User: The target is an antitoxin Xre/MbcA/ParS toxin-binding domain-containing protein from Oscillatoriaceae, possibly just one domain of it.

Target sequence: MNPITNPESAEVQDYQARHEQLIEQLRRFMGGQMRYVEIWLNSPHPDLGGLTPQFFIDAGKIEVVESLAWAIEHCLIG

Starting nanobody binder, numbered sequentially: QVQLQESGGGLVQAGGSLRLSCAASGNTLSNYTMGWYRQAPGKEREFVAAISTDGTTLYADSVKGRFTISRDNAKNTVYLQMNSLKPEDTAVYYCASEGPRYWGQGTQVTVSS

Computed backbone of the complex, before any changes:
């Protein structure tokens, strides 16, 4: 008895690891304050057409949010 | 605070269609980005579709091309038109708002072969 969820664990674990890494990146950027990370993830964003980063993560499209976070981080180098 | 109520679920044969509705009371939906999620027995709740205040949409790959999310500000309602239904679409469907997050109570959709 082996549920179908076990064979897909590598792809799911990779996505979960990317999600955790993204959260940690955002947390560091926001001074260690998780409440601001949660607010940001659940707020409409103009570059996402008024959708939230959390919807993209939930839709399996974390690369969109990773790109947005990268752009934010690099704009601080100016 | 907003209260969300789903309706339109039921039993339908594979290949059929259903239209789910999510009606709001206590506040207007025009200010909220809205989404649909679903949860099948023994599985985690999963994203289905979202629609922004300006009408921009996002779909899970598993439903893209078959489901359409829309909103009707005059009726304070969000819809999920589900076409070409498959047995794997069987789930309780929940609508949700964002910023702040509110959940509806869910409506059962059962797709039989």
């Amino acid at each position: 008895m082996n549920p179908i969820t076990n064979p897909e664990s590598a792809e799911v674990q990779d996505y979960q690891a990317r999600h955790e890494q993204l959260i940690e990146q955002l947390r560091r950027f926001m001074g260690g304050q998780m409440r601001y990370v949660e607010i940001w993830l659940n707020s409409p964003h103009p570059d996402l057409g008024g959708l939230t980063p959390q919807f993209f993560i939930d839709a399996g499209k974390i690369e969109v949010v990773e790109s947005l976070a990268w752009a934010i981080e690099h704009c601080l180098i100016g | 605070q907003v209260q969300l109520q789903e309706s339109g679920g039921g039993l339908v044969q594979a290949g059929g269609s259903l239209r789910l509705s999510c009606a709001a009371s206590g506040n207007t939906l025009s200010n909220y980005t809205m989404g649909w999620y679903r949860q099948a027995p023994g599985k985690e709740r999963e994203f289905v579709a979202a629609i922004s205040t300006d009408g921009t949409t996002l779909y899970a790959d598993s439903v893209k091309g078959r489901f359409t999310i829309s909103r009707d500000n005059a009726k304070n309602t969000v819809y999920l038109q589900m076409n070409s239904l498959k047995p794997e679409d069987t789930a309780v469907y929940y609508c949700a708002s964002e910023g702040p997050r509110y959940w509806g109570q869910g409506t059962q959709v059962t797709v039989s072969s």

Model: Every structure and outcome here is a computed prediction, not a laboratory measurement.

User: Tell me whether A50W affects how the binder binds the target.

Model: It seems to: predicted binding weakens sharply. The binder's Ala50, in CDR2, rests against the target's Phe55, whereas the tryptophan variant has no reliable placement. An indole probably needs far more room than the methyl it replaces. The starting design remains the template, the best so far, on which each variant is built.

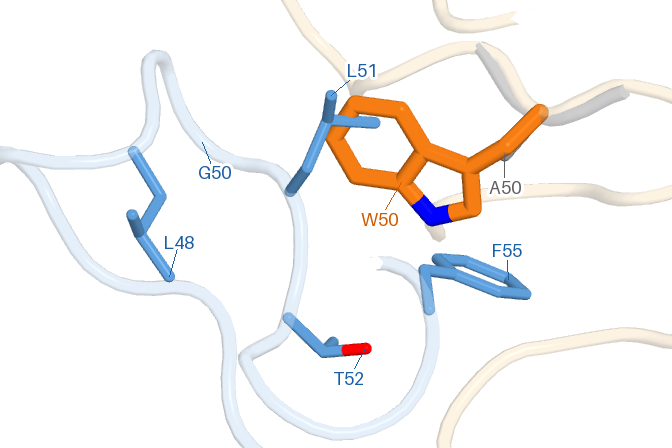
A50W overlaid on the template's pose near target Leu51 and Phe55, with the old side chain gray, the new one orange and target residues blue. The close-ups each come from a single predicted structure, whose polar contacts are dashed; some don't hold up in repeat predictions, and the text doesn't count them.

User: True or false: L58Y would cost the binder some of its binding.

Model: True, much of the predicted binding is lost. Leu58, in CDR2, nestles against the target's Phe55, Phe56, Ala59 and Lys61. With tyrosine, the complex becomes uncertain. Its long, rigid ring and polar tip may fit this largely nonpolar patch poorly.

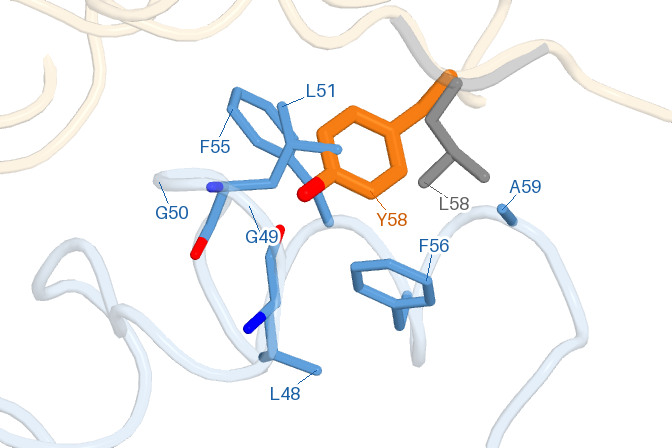
L58Y overlaid on the template's pose, with target Phe55, Phe56 and Ala59.

User: Determine whether the T56G variant retains, exceeds, or falls short of the template's binding.

Model: It falls short in the prediction. Thr56, in CDR2, hydrogen-bonds to the backbone of the target's Gly49 and lies against Gly49 and Leu51. Glycine loses the bond and only grazes both residues, which likely loosens the hold on this target loop.

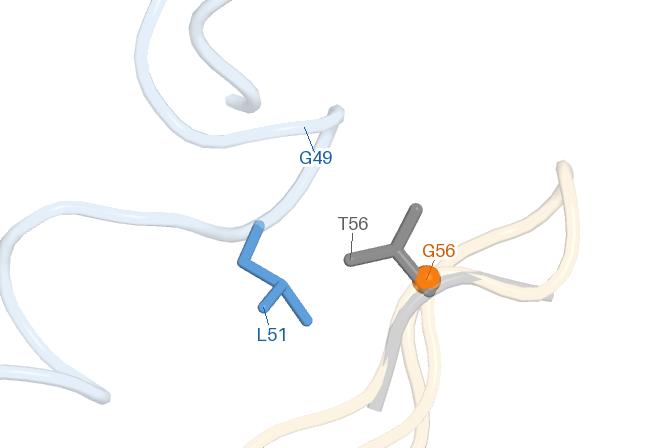
T56G beside target Gly49 and Leu51.

User: Say whether A50V hurts or helps binding.

Model: It hurts predicted binding badly. Alanine's contact with the target's Phe55 gives way to an uncertain pose. Valine is also nonpolar and only modestly larger, so there appears to be very little spare room here.

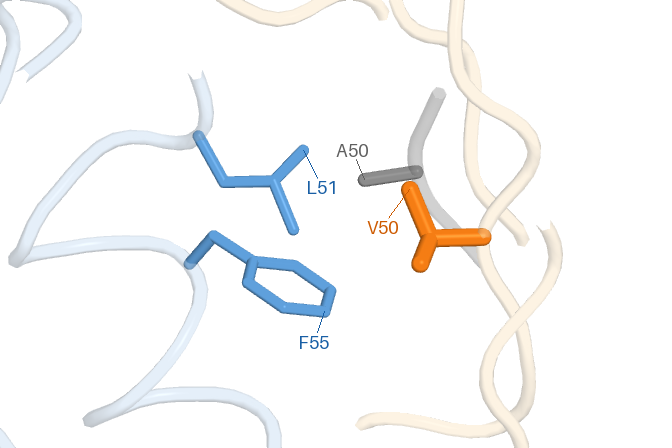
A50V beside target Leu51 and Phe55.

User: Does S52P affect how the binder binds?

Model: It seems to: modelled binding drops steeply. Ser52, in CDR2, hydrogen-bonds to the backbone of the target's Gly49 and sits against Gly50 and Leu51. The proline variant finds no dependable pose, perhaps because its ring crowds the target loop or distorts CDR2.

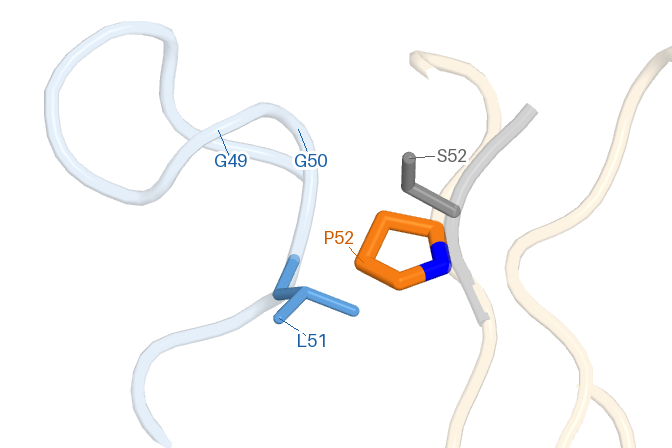
S52P overlaid on the template's pose, with target Gly49, Gly50 and Leu51.

User: True or false: A50S, S52N and G99E together would cost some binding.

Model: True, the predicted loss is large. In the template, Ala50 meets the target's Phe55, Ser52 holds the Gly49 to Leu51 stretch, and Gly99, in CDR3, brushes the target's Asn42. The variant adds polarity, bulk and charge at these respective sites and cannot be placed reliably. No single edit can be blamed from this result.

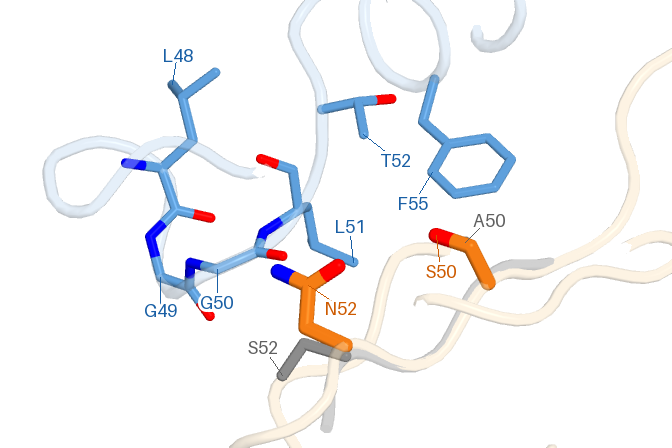
S52N and A50S overlaid on the template's pose, with target Gly49, Leu51 and Phe55.

User: Does the variant with T33L, A50L and L58M retain, exceed, or fall short of the template's binding?

Model: It is predicted to fall far short. Thr33, in CDR1, hydrogen-bonds to the backbone of the target's Gly50 and, like Ala50 and Leu58, contacts its Phe55. All the replacements are hydrophobic, yet no convincing complex emerges. Crowding at position 50 would fit the earlier results, though the edits are not separated.

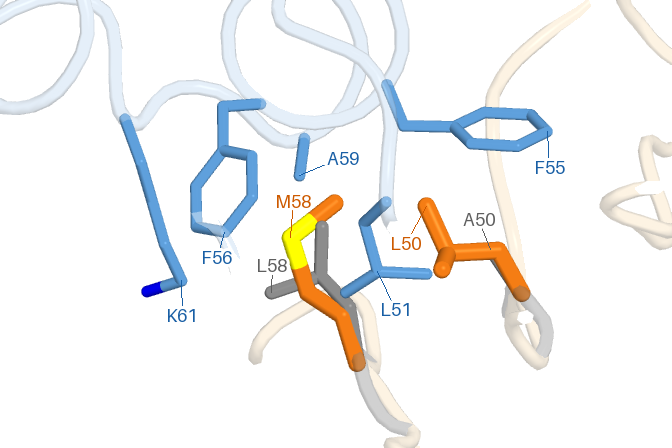
L58M and A50L overlaid on the template's pose, with target Phe55, Phe56 and Ala59.

User: Say whether S52N alone hurts or helps.

Model: It hurts greatly in the model. Serine's contacts with the target's Gly49, Gly50 and Leu51 give way to an unresolved pose. Asparagine can hydrogen-bond too, but is probably too large so close to the target's backbone. This edit could by itself account for the loss in the earlier combination containing it.

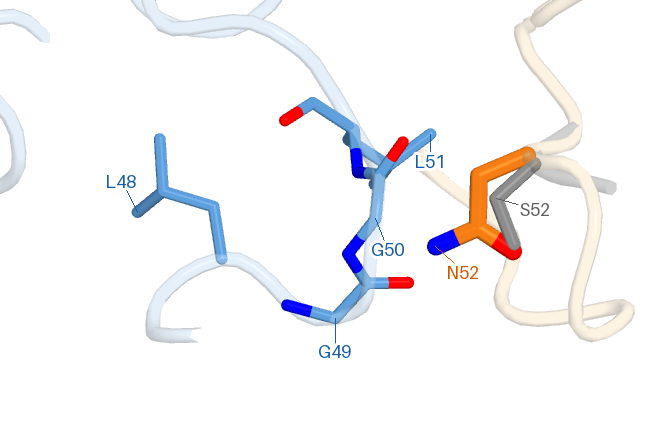
S52N overlaid on the template's pose, with target Gly49, Gly50 and Leu51.

User: Tell me whether T33A, L58G and Y59F together affect binding.

Model: They seem to: predicted binding is far weaker, with no trustworthy pose. The edits remove Thr33's bond to the target's Gly50, Leu58's entire side chain, and the hydroxyl of CDR2's Tyr59, which only skims the target's Lys61. Uncovering the target's Phe55 and Phe56 at position 58 is a plausible cause, but is not isolated.

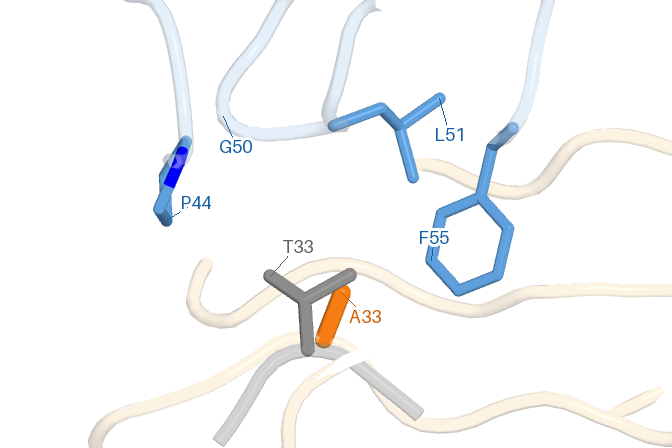
T33A overlaid on the template's pose, with target Gly50, Leu51 and Phe55.

User: True or false: L58R would cost some binding.

Model: True, a great deal is predicted to be lost. Leucine covers the target's Phe55, Phe56 and Ala59, while the arginine variant has no settled pose. A positive charge likely suits neither that nonpolar surface nor the target's neighboring Lys61.

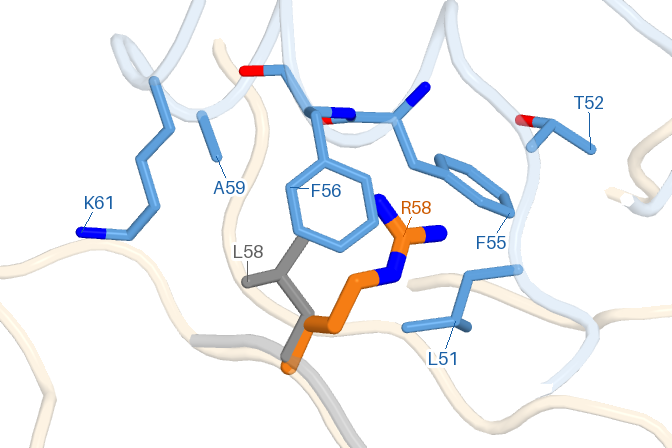
L58R overlaid on the template's pose, with target Phe55, Phe56 and Lys61.

User: Determine how the variant with T33F, G35L and I51M compares with the template.

Model: Its predicted binding falls well short. Besides Thr33's contacts, the template has only glancing ones here: CDR1's Gly35 with the target's Phe55, and CDR2's Ile51 with the target's Leu51. The variant's placement is unreliable. Added bulk at 33 and 35 may leave Phe55 too little space, though any of the edits could contribute.

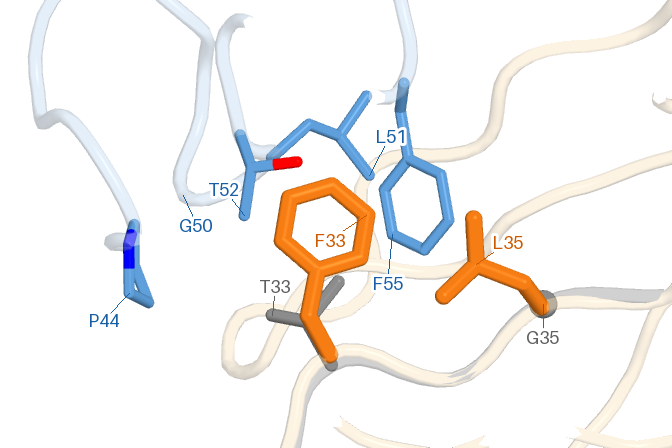
T33F and G35L overlaid on the template's pose, with target Gly50, Leu51 and Phe55.

User: Say whether M34V, S52Q and T56Y together hurt or help.

Model: They hurt predicted binding severely, leaving the pose undetermined. Met34, in CDR1, hardly reaches the target's Phe55, but Ser52 and Thr56 both hydrogen-bond to its Gly49. Larger side chains at those two sites may crowd the loop, as asparagine seems to at 52, but their shares are unknown. The template is still the starting design.

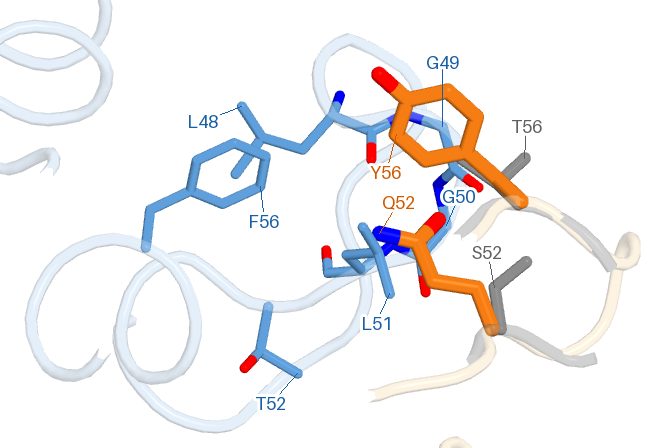
S52Q and T56Y overlaid on the template's pose, with target Gly49, Gly50 and Leu51.

User: Tell me whether S52A affects binding.

Model: It seems to: predicted binding improves, and this variant becomes the template. Alanine gives up serine's bond to the target's Gly49 but stays against Gly50 and Leu51. In CDR3, Gly99 gains a backbone hydrogen bond to the target's Thr52, and Pro100 settles against its Gln54 and Phe55. Small size apparently matters more at binder position 52 than the hydroxyl, and alanine may let the binder sit slightly differently.

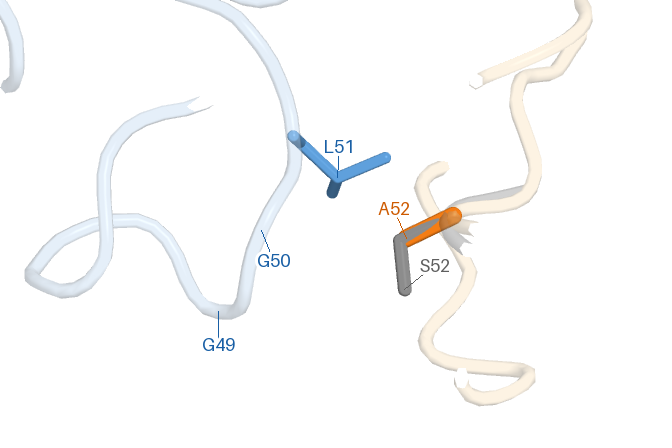
S52A beside target Gly49, Gly50 and Leu51.

User: True or false: T33A, G99S and P100R together would cost some binding.

Model: False; predicted binding increases, and all three carry into the template. Thr33 only brushes the target by now, as does alanine. Ser99 loses glycine's bond to the target's Thr52 and just grazes Asn42. Arg100 gives up proline's contact with the target's Phe55, keeps Gln54 and forms a salt bridge with Asp58. The binder's Glu98 also comes to rest on the target's Pro44. The new charge pair is an appealing explanation, but the gain belongs to the set.

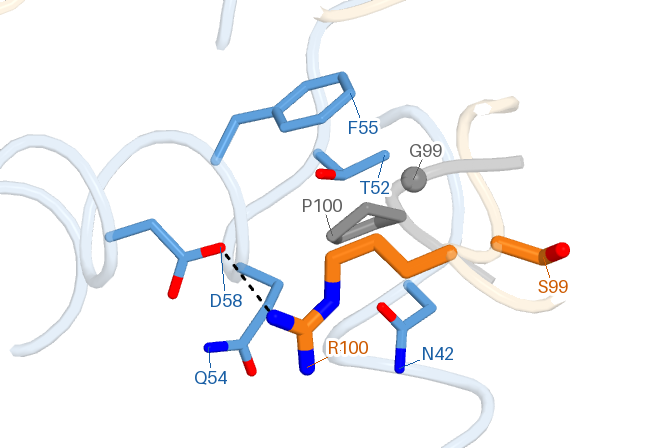
P100R and G99S with target Asn42, Gln54, Phe55 and Asp58.

User: On this template, does L58Y retain, exceed, or fall short of its binding?

Model: It again falls far short in the prediction. Leu58 still lies against the target's Phe55, Phe56, Ala59 and Lys61, and tyrosine again leaves the pose in doubt. The same result in both backgrounds suggests a local preference for leucine's shape.

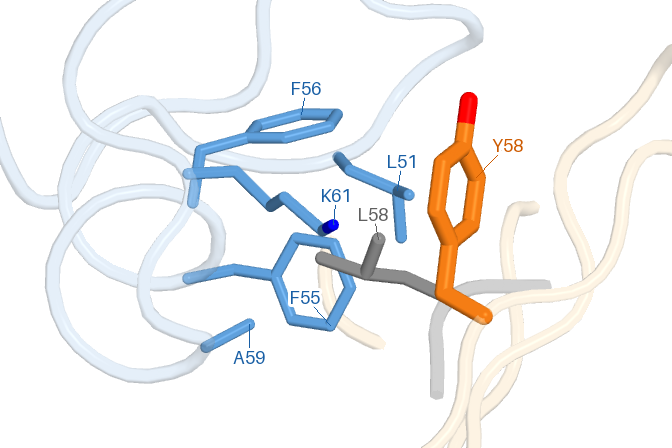
L58Y with target Phe55, Phe56, Ala59 and Lys61.

User: Say whether E98T hurts or helps.

Model: It hurts predicted binding considerably. Glu98, in CDR3, leans on the target's Pro44, whereas threonine only skims Asn42 and Thr52. The shorter, branched side chain may lack the reach, although that one lost contact hardly explains so large a drop.

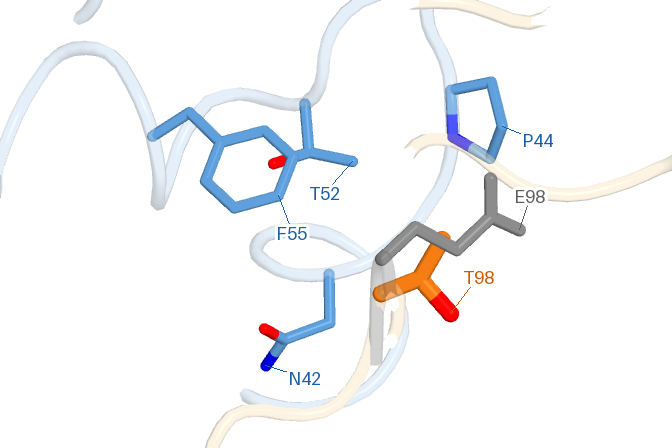
E98T with target Asn42, Pro44 and Thr52.

User: Does S99A affect how the binder binds?

Model: It seems to: predicted binding weakens, so Ser99 stays. Serine and alanine both make only faint contact with the target's Asn42, so the contacts do not explain the difference.

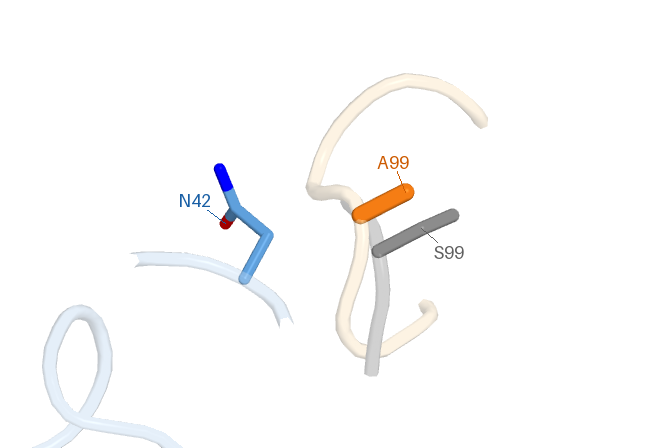
S99A beside target Asn42.

User: True or false: E98W would cost some binding.

Model: True, the predicted loss is large. Glutamate rests on the target's Pro44, but the tryptophan variant has no credible pose. Since threonine also fares poorly, this site may need glutamate's slender reach, its charge, or both.

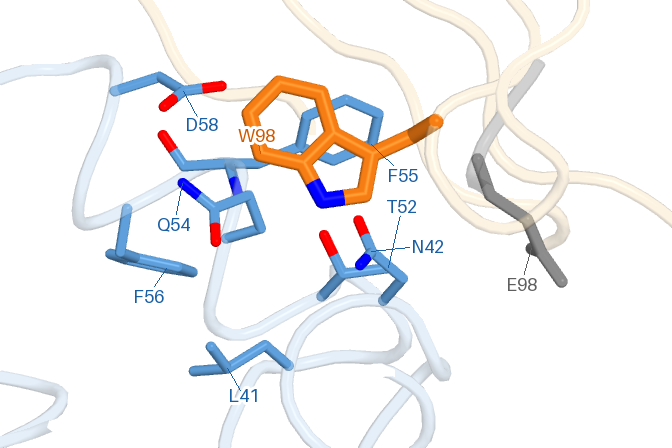
E98W overlaid on the template's pose, with target Asn42, Thr52 and Phe55.

User: Which design is best overall, and what does this target want from a binder?

Model: The best carries T33A, S52A, G99S and P100R. It is predicted to bind far better than the starting design, with moderate confidence in its interface.

Final sequence: QVQLQESGGGLVQAGGSLRLSCAASGNTLSNYAMGWYRQAPGKEREFVAAIATDGTTLYADSVKGRFTISRDNAKNTVYLQMNSLKPEDTAVYYCASESRRYWGQGTQVTVSS

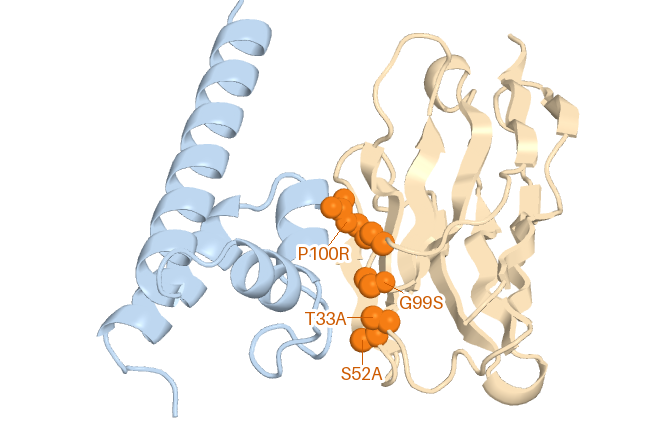
The whole final complex, with the target pale blue, the binder pale orange and the side chains that differ from the start as orange spheres.

The predictions favor a close, largely nonpolar fit around the target's Phe55, supplied by the binder's Ala50, Leu58 and framework residues Tyr37 and Phe47. Against the target's Gly49 to Leu51 loop, they favor a small alanine at binder position 52 and the hydrogen-bonding Thr56. Polar contacts complete the interface: the binder's Tyr37 and Arg100 engage the target's Asp58, and its framework Asp61 pairs with the target's Lys61. The framework residues are never varied, and Arg100 arrives with other edits, so their individual worth is unknown.

In CDR3, the predictions favor keeping Glu98 against the target's Pro44, and serine over alanine at 99. They disfavor anything larger than alanine at 50, proline or an amide side chain at 52, glycine at 56, tyrosine or arginine at 58, and threonine or tryptophan at 98.